An arginine sat amid the strands that formed this binding site, in a stretch of acidic and small residues with two leucines nearby. The target was a DUF1902 domain-containing protein from Oxalicibacterium, and the binder was a nanobody.

The target sequence: MFIPKISIERLSPGLYGWQVSCSEEVMDRDAGDTSIADCLDHAVDVIPPNVALVEIVYCDAHMATMPVNAVRDKAMEVARQIKSLHSALVETA

The starting nanobody: QVQLVESGGGLVQAGGSLRLSCAASGSISNAIMLGWYRQAPGKQRELVAAIFRNGLIAYADSVKGRFTLSRDNAKNTVYLQMNSLKPEDTAVYYCNVEFRRDYWGQGTQVTVSS

Residues were numbered sequentially along each chain, not by an antibody scheme. Every structure and binding verdict here was computed, and none was tested by experiment.

At the start, the binder's CDR1 lay against target residues Arg29 to Ala31, CDR2 reached from Leu11 and Leu15 across to Asp30 and Gly32, and CDR3 gathered around Arg29. Each design was made from, and compared with, the best one so far, which I'll call the template.

## Design 1: F99I

We began with F99I in CDR3, where the binder's Phe99 made a backbone hydrogen bond to target Arg29. For this binder, the edit was predicted to hinder binding severely. No reliable pose emerged. Isoleucine offers the same backbone groups, so that contact doesn't explain the loss; perhaps the ring supported the loop.

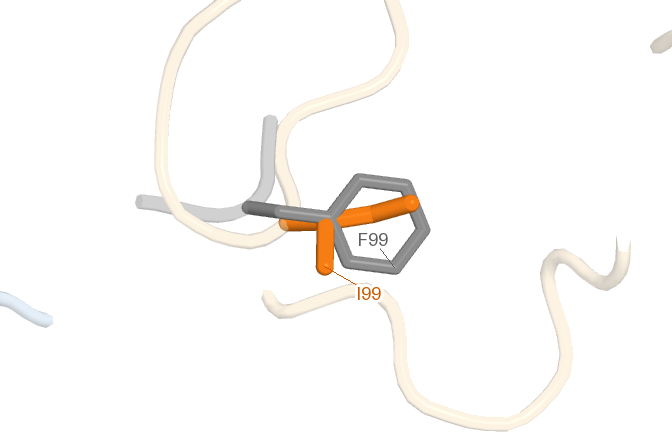
F99I overlaid on the template's pose, with the old side chain gray and the new one orange; target residues, blue elsewhere, were too distant to draw. Here and below, any dashes link polar atoms that lie close in one sampled model; the text follows the consensus of the predictions, so the two can differ.

## Design 2: F52M

F52M replaced a CDR2 ring that rested on target Leu11, Leu15, Ala31 and Gly32. The computed verdict was strongly unfavorable, and the binder could not be placed with confidence. Methionine is also hydrophobic, so this patch probably needed the ring's broad, flat shape.

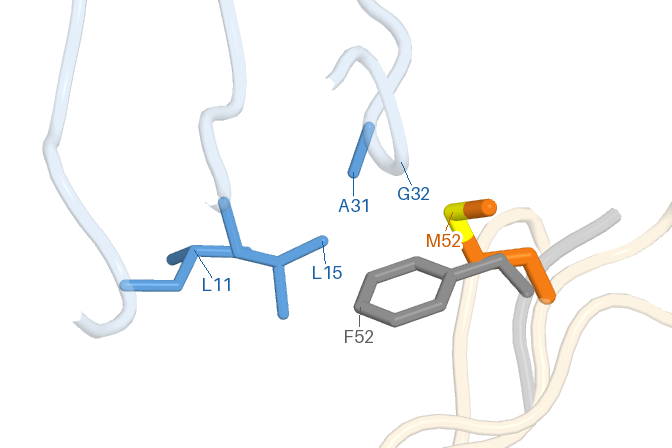
F52M overlaid on the template's pose, beside target Leu11, Leu15, Ala31 and Gly32.

## Design 3: L56F

Next came L56F, at a binder leucine lying against target Gly32. Placed in the template, it shifted predicted binding sharply for the worse. The pose became uncertain, possibly because a rigid ring fitted poorly against the target's backbone there.

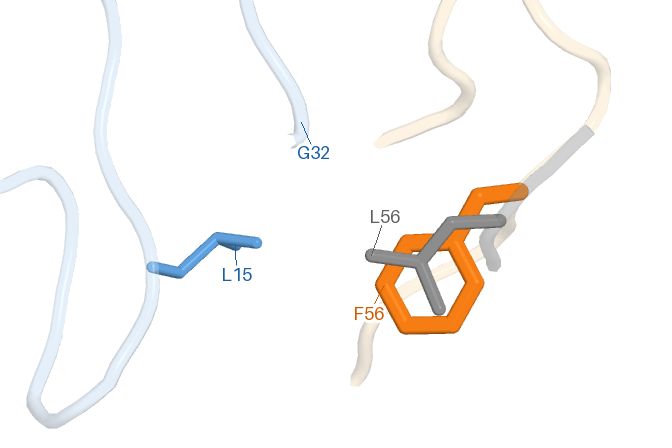
L56F near target Leu15 and Gly32.

## Design 4: M33F and F52V

The binder's Met33 only grazed target Leu11, while Phe52 covered the leucine patch. The M33F, F52V variant was modelled as a far weaker binder, with no dependable pose. Valine probably left the patch underfilled, but this pair couldn't separate the two effects.

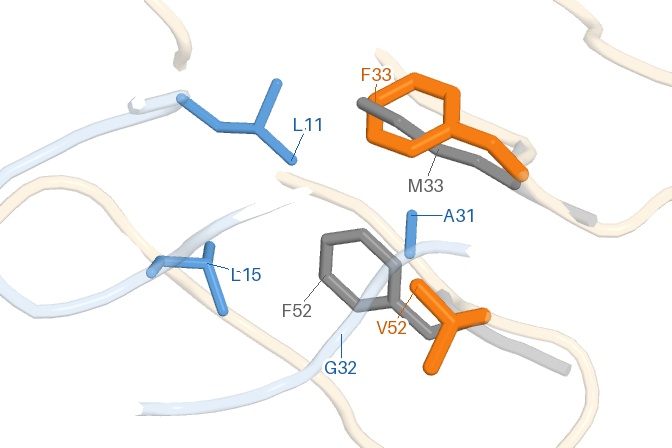
M33F and F52V overlaid on the template's pose, near target Leu11, Leu15, Ala31 and Gly32.

## Design 5: R53S and E98Y

R53S and E98Y changed two binder residues in salt bridges, Arg53 with target Asp30 and Glu98 with target Arg29. The predicted interaction lost much of the template's strength, and no convincing complex formed. Neither replacement could maintain a salt bridge, though either edit might have been responsible.

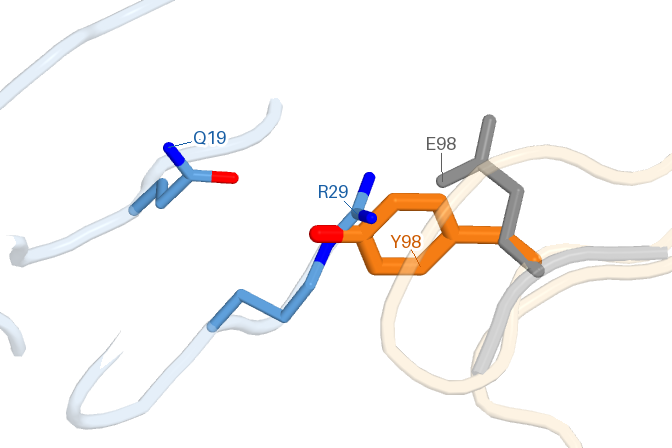
E98Y overlaid on the template's pose, near target Gln19 and Arg29.

## Design 6: M33F

Now M33F was tried alone, at the methionine that brushed target Leu11. Contact with the target was expected to weaken greatly, and the pose was unresolved. So slight a contact hardly explained this; the ring may have disturbed the nanobody's own packing.

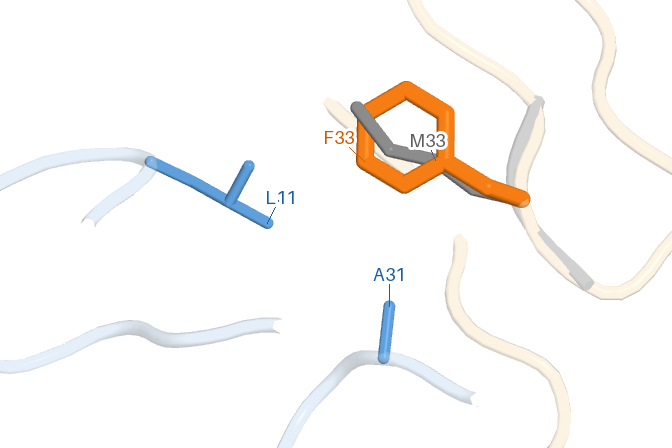
M33F overlaid on the template's pose, near target Leu11 and Ala31.

## Design 7: I32L and F52L

The binder's Ile32 lay across target Arg29, Asp30 and Ala31, next to Phe52's patch. Together, I32L and F52L were predicted to hinder binding badly, leaving no trustworthy pose. Both preserved hydrophobic character, which suggested that shape mattered at one or both positions.

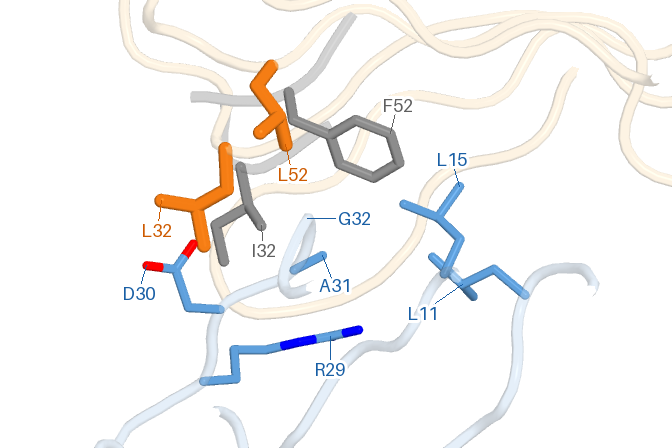
I32L and F52L overlaid on the template's pose, near target Leu11, Leu15 and Arg29 through Gly32.

## Design 8: N54D and A58F

In CDR2, Asn54 hydrogen-bonded to the backbone of target Gly32, and Ala58 just reached target Leu15. For N54D with A58F, the computed verdict was very unfavorable, with no settled placement. Aspartate lacks asparagine's hydrogen-bond donor and would bring negative charge near target Asp33, although the added ring could also have contributed.

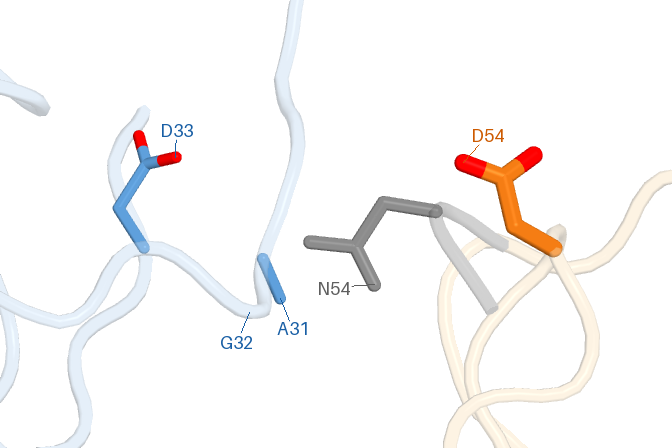
N54D overlaid on the template's pose, near target Ala31, Gly32 and Asp33.

## Design 9: R101G

R101G removed a binder side chain that scarcely met target Arg29. It shifted predicted binding unfavorably, and the pose became doubtful. The contacts offered little explanation, but glycine may have loosened CDR3.

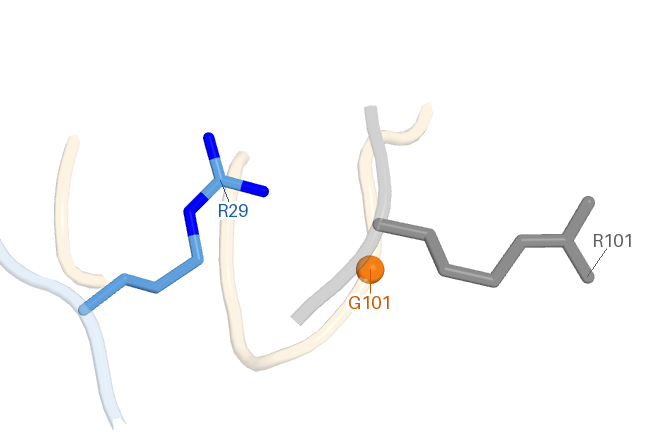
R101G near target Arg29.

## Design 10: F52R

F52R returned to the ring covering target Leu11, Leu15, Ala31 and Gly32. This variant was predicted to be much the weaker binder and had no credible pose. A flexible, charged side chain was probably a poor match for that nonpolar surface.

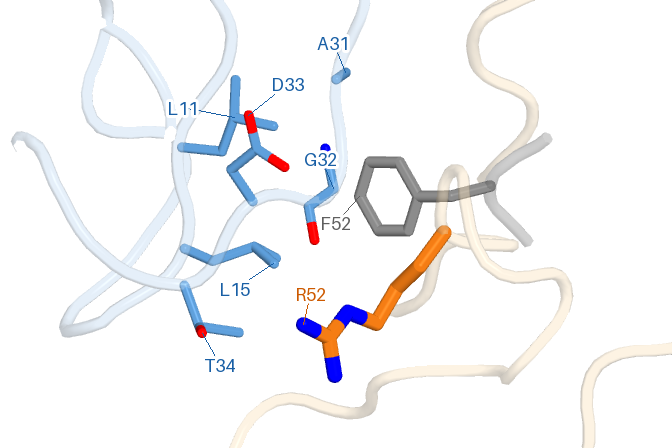
F52R overlaid on the template's pose, near target Leu11, Leu15 and Ala31 through Thr34.

## Design 11: E98R

E98R reversed the charge of the binder glutamate paired with target Arg29. The modelled interaction gained strength, and this became the template. Arg98 formed a salt bridge with target Glu9 and lay against Arg29 despite their like charges. Apparently, the new pairing and packing outweighed both the repulsion and the lost bridge.

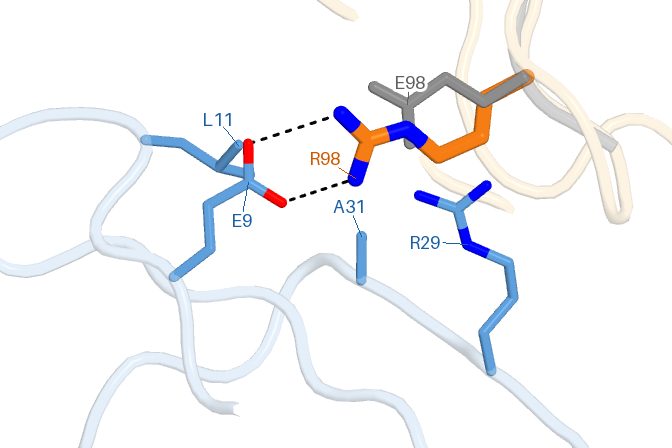
E98R among target Glu9, Leu11, Arg29 and Ala31.

## Design 12: N54S

N54S shortened the binder side chain that hydrogen-bonded to target Gly32's backbone. With it, binding was expected to weaken. Ser54 made no lasting contact, and neighboring Leu56 lost its packing on Gly32. Serine was probably too short to hold this part of the loop in place.

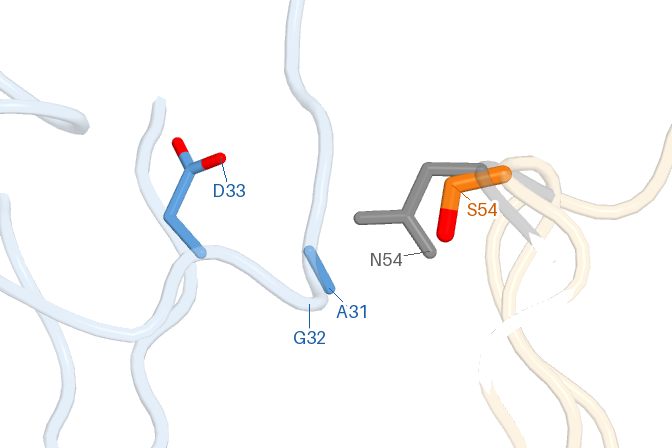
N54S near target Ala31, Gly32 and Asp33.

## Design 13: R100I

Then came R100I. The binder's Arg100 hydrogen-bonded to the backbone of target Val26 and Met27, and through its own backbone to Arg29. The edit was predicted to help binding and was carried forward. Ile100 kept the Arg29 bond and nestled against Val26 and Asp28. Compact packing seemed to suit this strand better than arginine's flexible, polar reach.

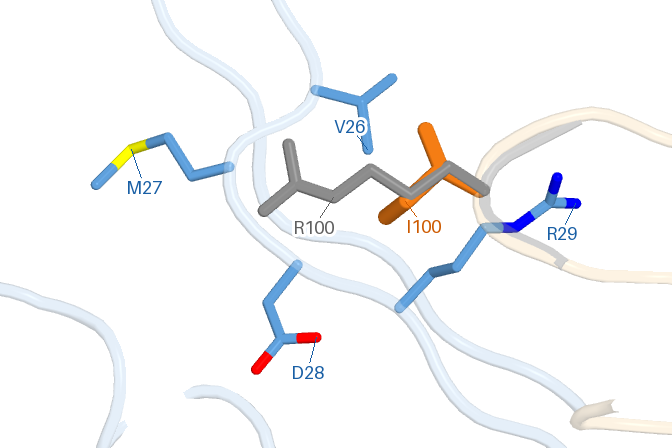
R100I beside target Val26 through Arg29.

## Design 14: L56R and A58Y

In this template, the binder's Leu56 only skimmed target Leu15, Gly32 and Thr34, and Ala58 skimmed Leu15. For L56R with A58Y, the computed verdict was favorable, and both joined the template. Arg56 hydrogen-bonded to Gly32's backbone and leaned on Thr34. Tyr58 hydrogen-bonded to Ser12 and packed against Ser12 and Leu15. Longer side chains with polar tips apparently closed gaps, though neither edit could claim the gain alone.

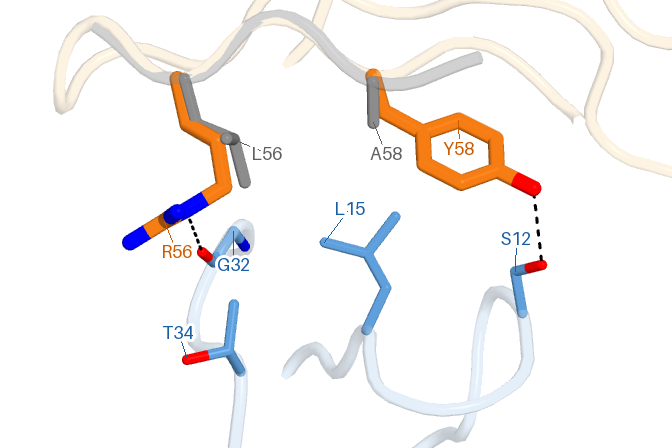
L56R and A58Y with target Ser12, Leu15, Gly32 and Thr34.

## Design 15: F52D and I100F

F52D and I100F altered the binder's ring on the leucine patch and its isoleucine against target Val26 and Asp28. They shifted predicted binding steeply downward, with no reliable pose. Putting a carboxylate on nonpolar surface was a likely cause, so Phe100's own effect remained unknown.

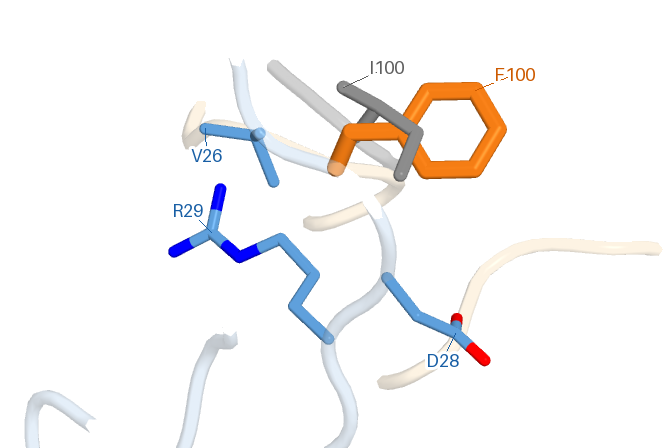
I100F overlaid on the template's pose, near target Val26, Asp28 and Arg29.

## Design 16: D102V

D102V replaced the binder aspartate that formed a salt bridge with target Arg29. The variant was modelled as the weaker binder. Val102 hardly reached Arg29, and the binder's Arg98 lost its packing there too. The aspartate's negative charge had probably helped the two arginines sit together.

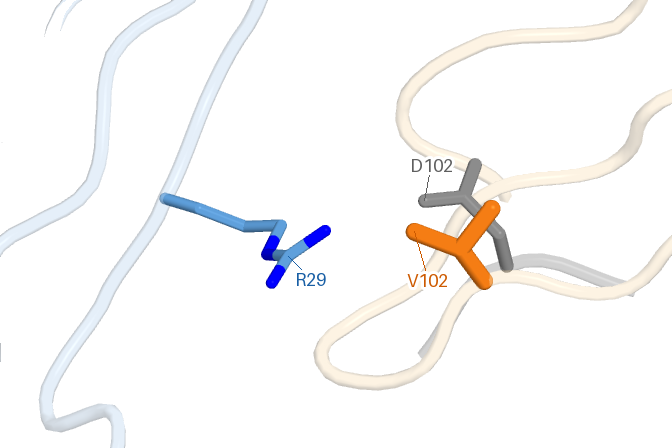
D102V near target Arg29.

## Design 17: Y58E

Y58E changed the binder tyrosine that engaged target Ser12 and Leu15. The predicted interaction lost strength against the template. Glu58 still packed on Leu15 but lost Ser12, while the binder's Asn54 lost its Gly32 bond and Arg56 its Thr34 packing. Tyrosine may therefore have steadied CDR2 more broadly.

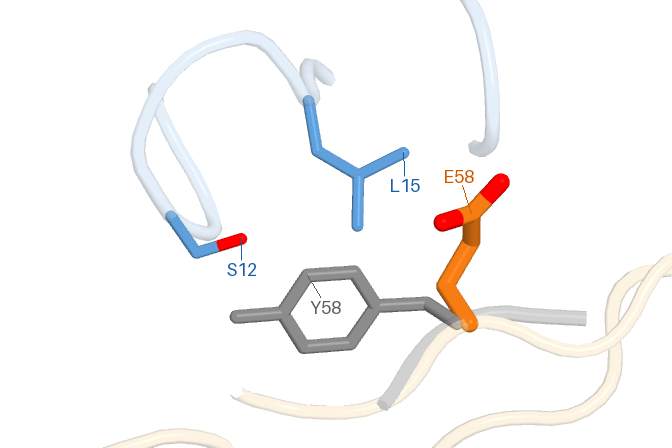
Y58E near target Ser12 and Leu15.

## What the target asked of a binder

The best design was the fourteenth, carrying L56R, A58Y, E98R and R100I. It had a confidently modelled interface and was predicted to bind far better than the starting nanobody.

Its sequence: QVQLVESGGGLVQAGGSLRLSCAASGSISNAIMLGWYRQAPGKQRELVAAIFRNGRIYYADSVKGRFTLSRDNAKNTVYLQMNSLKPEDTAVYYCNVRFIRDYWGQGTQVTVSS

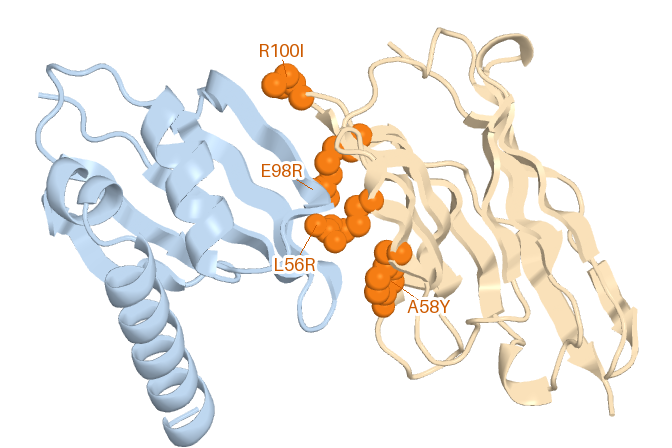
The final complex, with the target pale blue, the binder pale orange and the changed side chains as orange spheres.

In CDR2, the predictions favored phenylalanine at 52 over the target's Leu11 and Leu15 patch, and hydrogen-bond donors long enough to reach Gly32's backbone, namely Asn54 and Arg56. They also favored Tyr58, with a ring for Leu15 and a hydroxyl for Ser12.

In CDR3, they favored arginine at 98 to reach target Glu9, aspartate at 102 to pair with Arg29, and compact, hydrophobic isoleucine at 100 against Val26 and Asp28. Backbone hydrogen bonds from 99 and 100 held Arg29. The binder's Ile32 packing and its Arg53 bridge to target Asp30 also persisted, though neither was tested alone.

The predictions argued against replacing Phe52, shortening Asn54, removing Asp102's charge, or putting phenylalanine at 33 or 56 or glutamate at 58. They also favored keeping Phe99 and Arg101, whose side chains seemed to matter despite touching little of the target.